Q: The target is an anti-sigma factor antagonist from Pseudomonadota: MNIDVDRRDEAIVATVQAPRLDAAQASAFRTALLDVVKDGPTARLVLDLQAVKMIDSSGLGVLVSVLKSMGGRGSIAIAGASAAVQGVFKLTRLDRVFPLHDSVAAALAA

The starting antibody Fv is: VH: QVQLVESGGGVAQPGRSLRLSCAASGFTFDKRGMHWVRQAPGKGLEWVAGITSQGEAPYYTDSVKGRFTISRDNSRSTLYLDINSLRAEDTAVYYCARLAFGYGGRGLALWGLGTLVTVSS VL: DIQVTQSPSSLSAFVGDRVTITCRASQGIGYNRNWYQQKPGRAPKLLISSASRLQRGVPSRFTASGSGTHFTLTISSLQPEDFATYYCQQYRRGFLYAFGGGTKVDIK

Backbone model:
């Protein structure tokens, strides 16, 4: 899975270039994200989903499992998700676990 | 040698403008968030402004919003603070500062020596 | 936005004394608190980050603790080089920083 990674002082900014985060993509998505956060339990990840058109329960499950691997001091924020994708987070109440932001800049502000 | 060097301070009249500069060396500037902190003579520290490593998100304390602009030129490894509509209460030593490495602390570990801005009529 | 109050504003102490400096934040801050030391004519020095993480080269006599809105810096046995002004700091949303008013520690 193509994920563009920019490691900064304030966060790791990871941009998902895949259009779908579903059961077919879940294994590749998990492997790519675990590699992004592998170096520390205190990582702050800003996940830019602007290219993602669809996410299902499998994709959301990957985010939960990666957050757990980061321990109590790691975090994942979502940036640039479409209204449809944001709706999936809100319907599942995962917007309480993964803060949603309109842009990477807004997520870095939080 | 890792260092931050501020410049551009001096004496100015109220209502005028100044640009402060902070030259960074010895580290990868474009991966580091940067901040301005000021200290009025005989007073405590006041955080003024901060900016993300790529300049996407400038932040300001309430007392300077609308008058101060933080910016950076990563190709020149330089941080700026444009201070407009200077007031007497802006009189201070201005420090540039860089975050500690890592996400957890967000403490300001590297500081310059400061540049003095004096606003008097 | 962020309000932090620090007490005392000054204190006098003998070498070897235990010194405690207190800060209160307007809301709970988790690990978002730092401590600085500043000597006259010098830039501040970061002592403690992430609530309790001692910076490299800082003596172990410096410790920080606290929960909720209340946090402290303790110097277990004050040394001559520790006479300085100390600042607590809180941040929110990663970039919004607030310093306490400072505590000047003087020789008695």

A: Every structure and binding change here comes from computer prediction, not laboratory measurement.

Q: Is H:E56Y predicted to be an upgrade?

A: No, a large downgrade, with no reliable binding pose. H: and L: mark the antibody's heavy and light chains, each numbered sequentially; target residues have no prefix. H:Glu56, in CDR-H2, forms a salt bridge with Arg8 and rests against Ala105. Tyrosine relieves a possible repulsion from Glu10, but losing the charge pair or adding a bulky ring probably costs more.

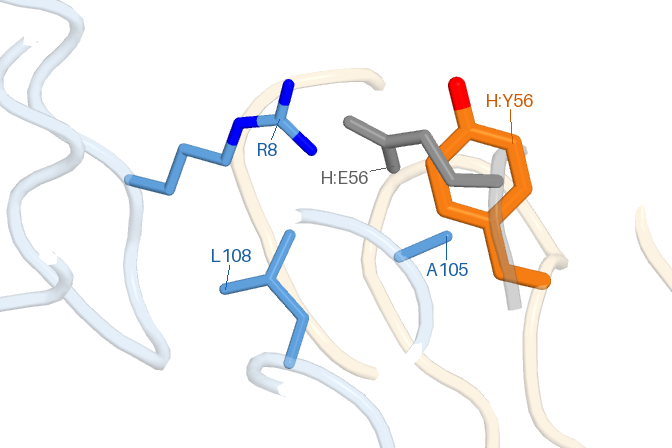
H:E56Y near the target's Arg8, Ala105 and Leu108, with the old side chain gray, the new one orange and target residues blue. Dashes in these pictures mark polar contacts in a single prediction; the discussion ignores those that don't recur across predictions.

Q: Does H:K31Y leave predicted binding intact?

A: No, it impairs binding severely, and the pose becomes uncertain. H:Lys31, in CDR-H1, makes a salt bridge with Asp6 and a backbone-to-backbone hydrogen bond with Asp9. Tyrosine could in principle keep the backbone bond, so the missing positive charge is a likely cause.

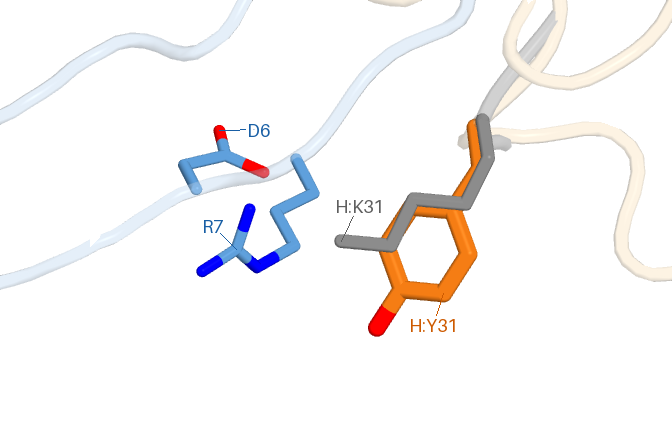
H:K31Y beside the target's Asp6 and Arg7.

Q: So if I introduce H:G33S and H:L99R, does modelled binding go down?

A: No, it goes up. H:Ser33 keeps glycine's backbone hydrogen bond to Asp9, adds a second bond to it and contacts Glu10. In CDR-H3, H:Leu99 lay against Asp9, while H:Arg99 only grazes Asp9 and Glu10. A hydroxyl and a positive charge both plausibly suit this acidic loop, though their contributions can't be separated. This variant becomes the parent.

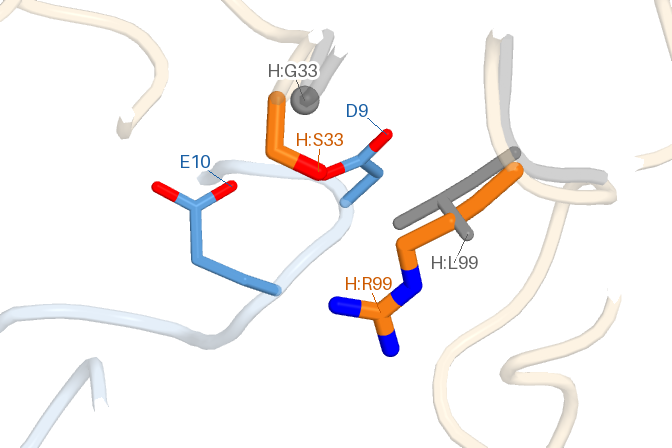
H:G33S and H:L99R with the target's Asp9 and Glu10.

Q: Is H:R32Y with H:Q54E an upgrade in the predictions?

A: No, more of a sidegrade. H:Tyr32 still leans on Asp9 but lacks arginine's salt bridge. H:Glu54 keeps glutamine's contact with Arg8 while bringing a negative charge near Asp6. The salt bridge appears dispensable, unless the two changes offset each other. The parent stays.

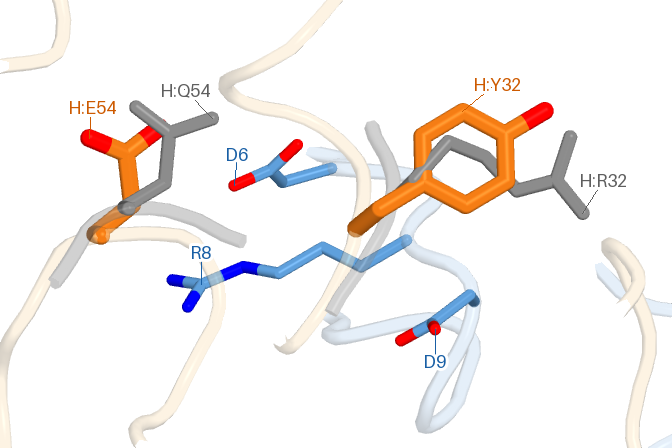
H:Q54E and H:R32Y among the target's Asp6, Arg8 and Asp9.

Q: Does H:S53E with L:R92V leave computed binding intact?

A: No, it impairs it badly, leaving no dependable pose. H:Ser53 sits against Arg8 and hydrogen-bonds to Glu10 through both backbone and side chain, whereas L:Arg92, in CDR-L3, only brushes Ala109. A longer, acidic residue facing Glu10 is the likelier culprit, but neither substitution is tested alone.

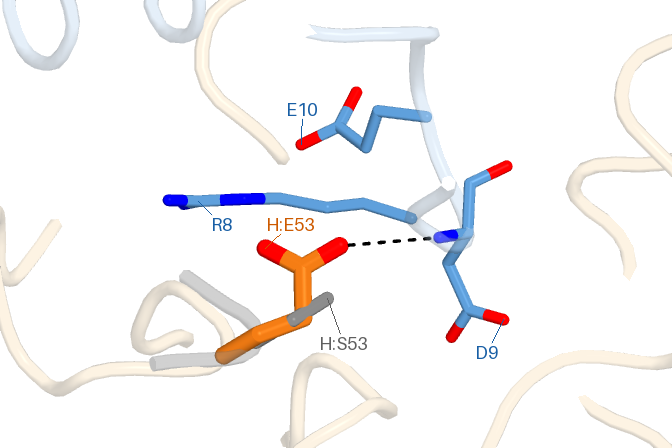
H:S53E beside the target's Arg8, Asp9 and Glu10.

Q: If I introduce H:R32K and L:R53A, is binding expected to go down?

A: No, it holds steady. H:Lys32 touches Asp9 without reproducing arginine's salt bridge. In CDR-L2, alanine removes a positive charge that lay near Arg73 and makes no lasting contact itself. A small loss and a small relief may cancel, or neither may matter much. Neither substitution is kept.

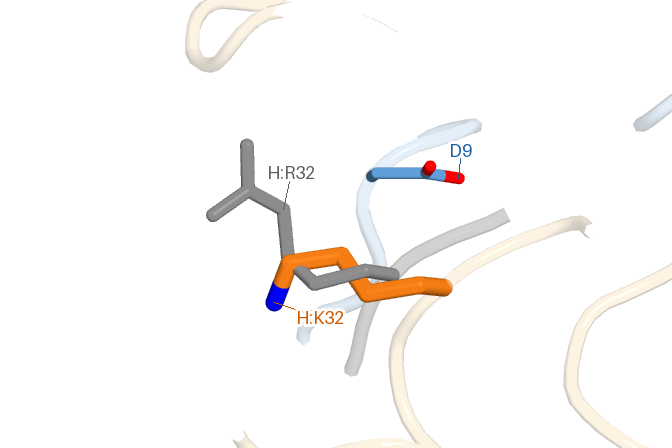
H:R32K next to the target's Asp9.

Q: Is H:S53V a predicted upgrade?

A: No, a steep downgrade, and the model can't place the antibody with confidence. Valine has no hydroxyl to offer Glu10, and its branched side chain may crowd the space by Arg8. This time the loss belongs to H:53 alone.

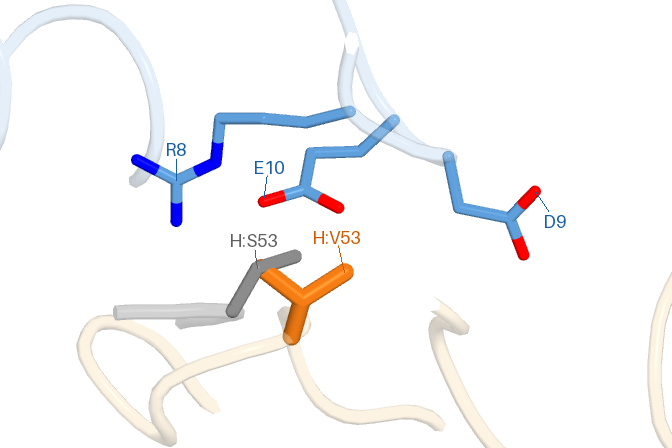
H:S53V with the target's Arg8, Asp9 and Glu10.

Q: Do H:K31S, H:R32Y, H:R99Y and H:Y103M together leave modelled binding intact?

A: No, they impair it heavily, and no trustworthy pose emerges. The parent's salt bridges from H:Lys31 to Asp6 and H:Arg32 to Asp9 can no longer form, and the ring of H:Tyr103 that rested on Thr42 is gone. With H:Arg99 also replaced, three positive charges leave an acidic patch. That is a plausible cause, though no single substitution can be blamed.

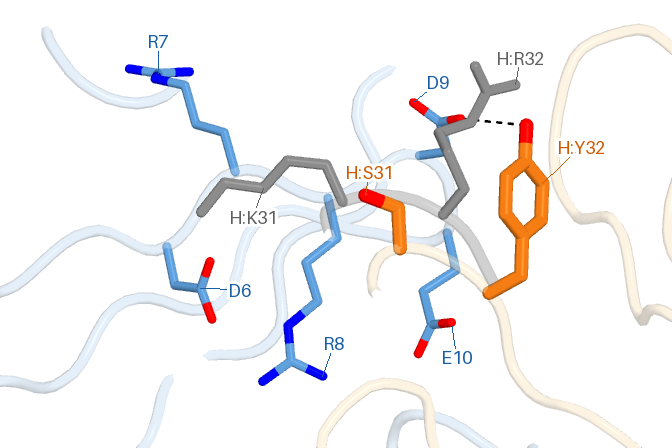
H:K31S and H:R32Y along the target's stretch from Asp6 to Glu10.

Q: So if I introduce H:G102S, does predicted binding go down?

A: No, it goes up. The glycine, in CDR-H3, has no consistent target contact, and serine just skims Asp9 and Thr42. Such light contacts hardly explain the gain; serine may steady the loop, since it is less flexible than glycine. It is carried forward.

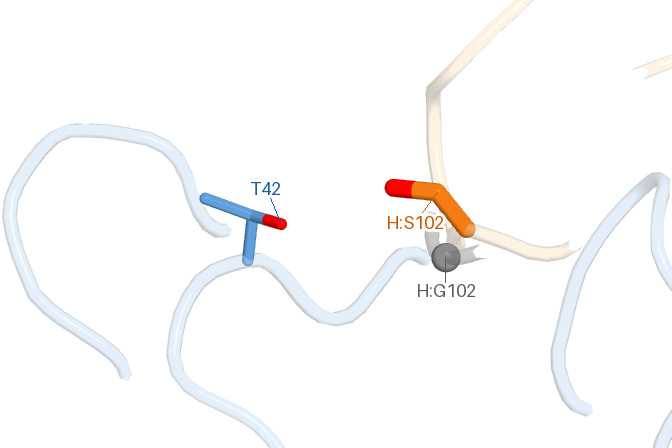
H:G102S near the target's Thr42.

Q: Is the combination of H:A57V, H:G104F, H:A109E and L:S50T an upgrade?

A: Yes, a predicted upgrade. H:Ala57 scarcely reaches Ala105, but valine nestles against Ala105, Leu108 and Ala109 on a target helix. H:Gly104 only grazes Thr42, while phenylalanine lies against Thr42 and Arg73. H:109 and L:50 have no steady contact before or after.

Nearby, H:Tyr59 now hydrogen-bonds to the Leu108 backbone and H:Arg99 to the Asp9 backbone, while CDR-L3 loses some contacts with Ala109 and Ala110. Added nonpolar packing probably drives the gain, though the credit can't be divided. All four enter the parent.

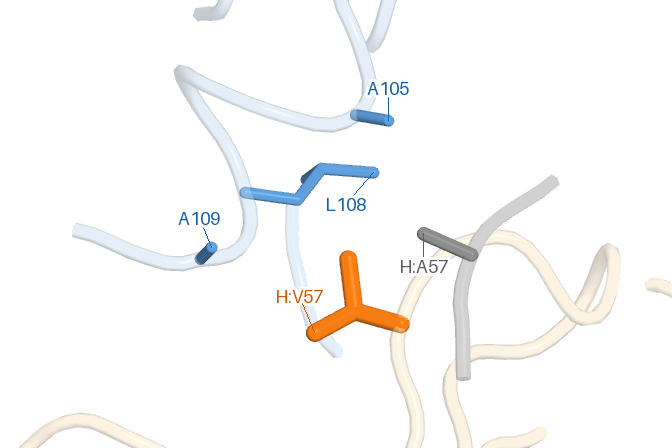
H:A57V against the target's Ala105, Leu108 and Ala109.

Q: Does H:A100I leave computed binding intact?

A: Yes, and it improves it. Like alanine, isoleucine makes only glancing contact with Asp9. The differences lie elsewhere in CDR-H3: H:Tyr103 gains contacts with Ile12, Gly40 and Ala43, while H:Arg99 loses a salt bridge it has with Asp9 in the parent. The larger side chain may help indirectly by shaping the loop. This variant is the new parent.

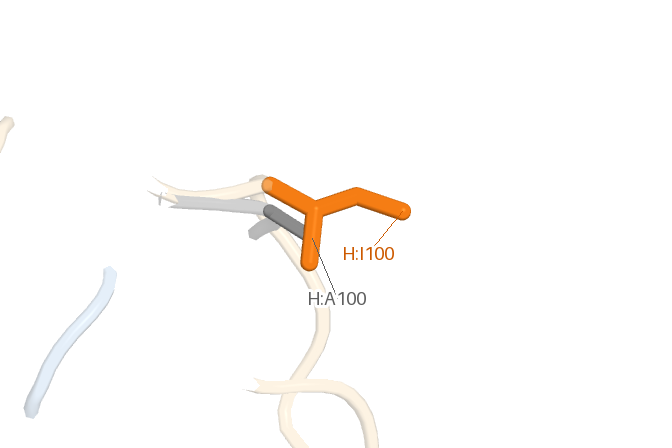
H:A100I, with no target residue close enough to be drawn.

Q: If I introduce H:S53G, does modelled binding go down?

A: Yes, it drops. Glycine keeps the backbone hydrogen bond to Glu10 but loses the hydroxyl's bond and the contact with Arg8, and H:Arg32 no longer presses against Asp9. The loss is milder than with valine, which suggests that serine supplies both a useful hydroxyl and a suitably small size. Serine stays.

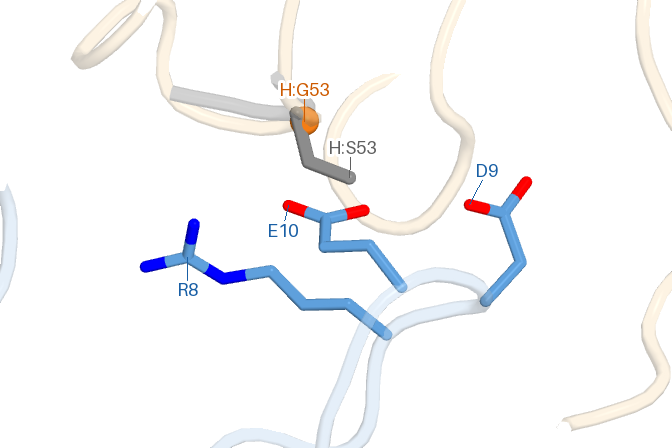
H:S53G by the target's Arg8, Asp9 and Glu10.

Q: Is H:R32E expected to be an upgrade?

A: No, a major downgrade. Glutamate replaces the salt bridge to Asp9 with two negative charges side by side. H:Arg99 regains its own salt bridge there, but H:Phe101 loses contact with Arg8 and H:Tyr103 with Ile12. Since variants with tyrosine or lysine at H:32 hold level, repulsion probably matters more than the missing bridge.

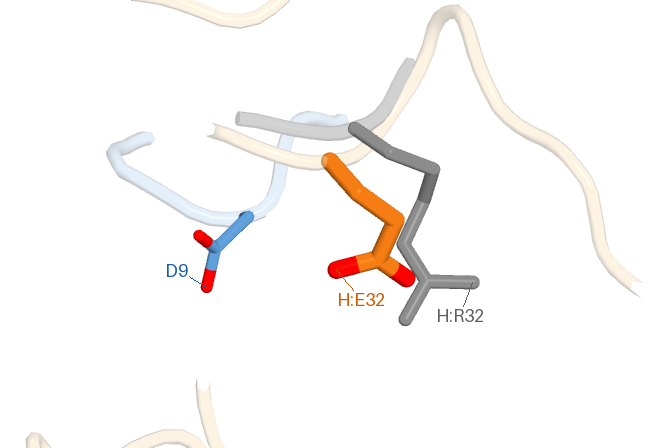
H:R32E facing the target's Asp9.

Q: Do H:S33R, H:S53Y, H:V57N and H:F104H leave predicted binding intact?

A: No, they impair it greatly, and there is no credible pose. Two small serines that hydrogen-bond to Asp9 and Glu10 become bulky, while the valine on the helix and the phenylalanine on Arg73 become more polar. Crowding around the acidic loop is a reasonable guess, but any of the four could contribute.

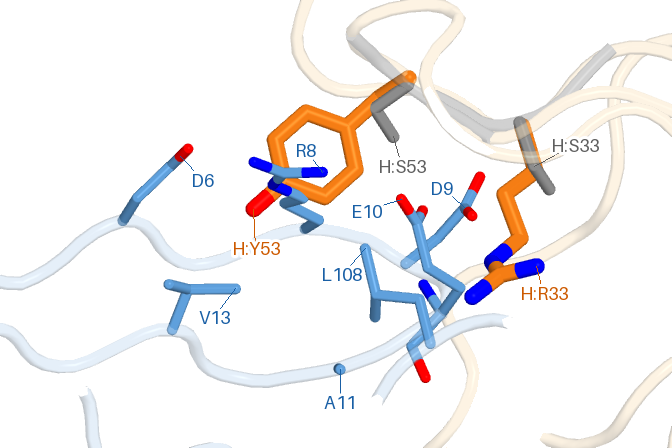
H:S53Y and H:S33R laid onto the parent's pose, with target residues including Arg8, Asp9 and Glu10.

Q: So if I introduce H:S53D and H:F104Y, does computed binding go down?

A: Yes, it drops sharply, with no convincing pose. Aspartate puts a negative charge where serine hydrogen-bonds to Glu10, and tyrosine adds a hydroxyl to the ring that meets Arg73. Given the other results at H:53, aspartate is the stronger suspect, although tyrosine isn't cleared.

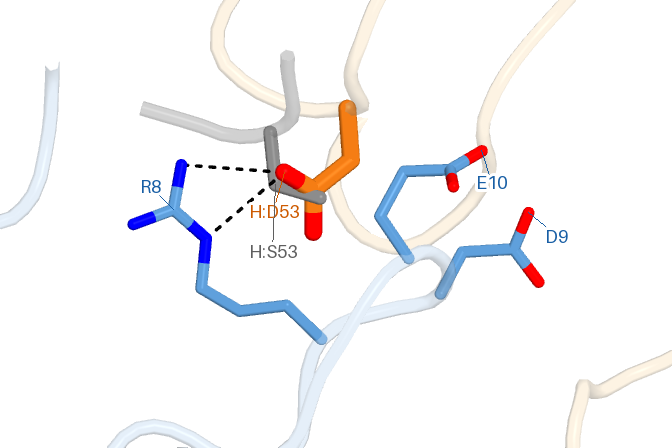
H:S53D near the target's Arg8, Asp9 and Glu10.

Q: Is the set H:S33D, H:Y59A, H:F101W and H:Y103F a predicted upgrade?

A: No, a large downgrade. H:Asp33 keeps the backbone hydrogen bond to Asp9 but loses serine's second bond and sets a negative charge against Asp9 and Glu10. H:Ala59 gives up tyrosine's bond to the Leu108 backbone. The ring swaps look gentler: H:Trp101 still covers Arg8 and Asp9, and H:Phe103 keeps Ile12 and Ala43 while trading Gly40 for Ala11. H:Phe104 also loses Arg73, and L:Phe95 loses Glu10. Repulsion and the lost hydrogen bonds probably dominate, so the parent stands.

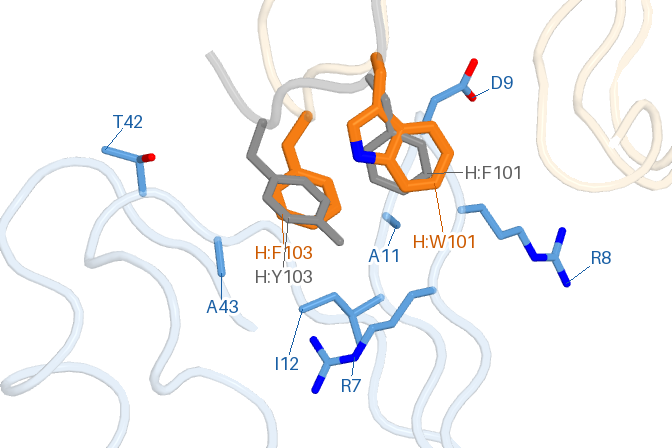
H:Y103F and H:F101W with target residues including Arg8, Asp9, Ile12 and Ala43.

Q: Which design comes out best?

A: The one carrying H:G33S, H:A57V, H:L99R, H:A100I, H:G102S, H:G104F, H:A109E and L:S50T. It has a confidently modelled interface and is predicted to bind far better than the start. Its sequence is: VH: QVQLVESGGGVAQPGRSLRLSCAASGFTFDKRSMHWVRQAPGKGLEWVAGITSQGEVPYYTDSVKGRFTISRDNSRSTLYLDINSLRAEDTAVYYCARRIFSYFGRGLELWGLGTLVTVSS VL: DIQVTQSPSSLSAFVGDRVTITCRASQGIGYNRNWYQQKPGRAPKLLISTASRLQRGVPSRFTASGSGTHFTLTISSLQPEDFATYYCQQYRRGFLYAFGGGTKVDIK

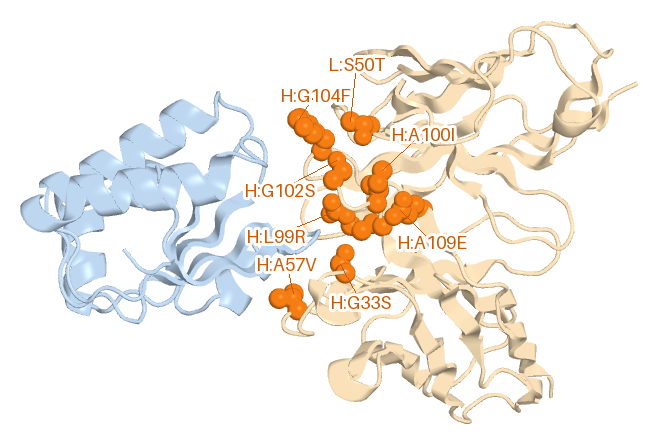
The final complex, with the target pale blue, the binder pale orange and the side chains that differ from the start as orange spheres.

Q: What does this target want from a binder?

A: The predictions favor a heavy chain that grips the charged stretch from Asp6 to Glu10. That means opposite charges at its edges, H:Lys31 for Asp6 and H:Glu56 for Arg8, and small hydrogen-bonding serines at H:33 and H:53 for Asp9 and Glu10. Arginines at H:32 and H:99 sit beside Asp9, though H:32 appears to accept lysine or tyrosine.

Around that core, the favored design places valine at H:57 on the helix, H:Tyr59 by the Leu108 backbone, and aromatic rings at H:101, H:103 and H:104 against Arg8, Ile12 and Arg73, respectively. H:Ile100 and H:Ser102 seem to help by supporting CDR-H3.

The predictions argue against acidic residues facing Asp9 or Glu10 at H:32, H:33 or H:53, against any of the tested replacements for H:Ser53, and against trading the charges at H:31 or H:56 for tyrosine.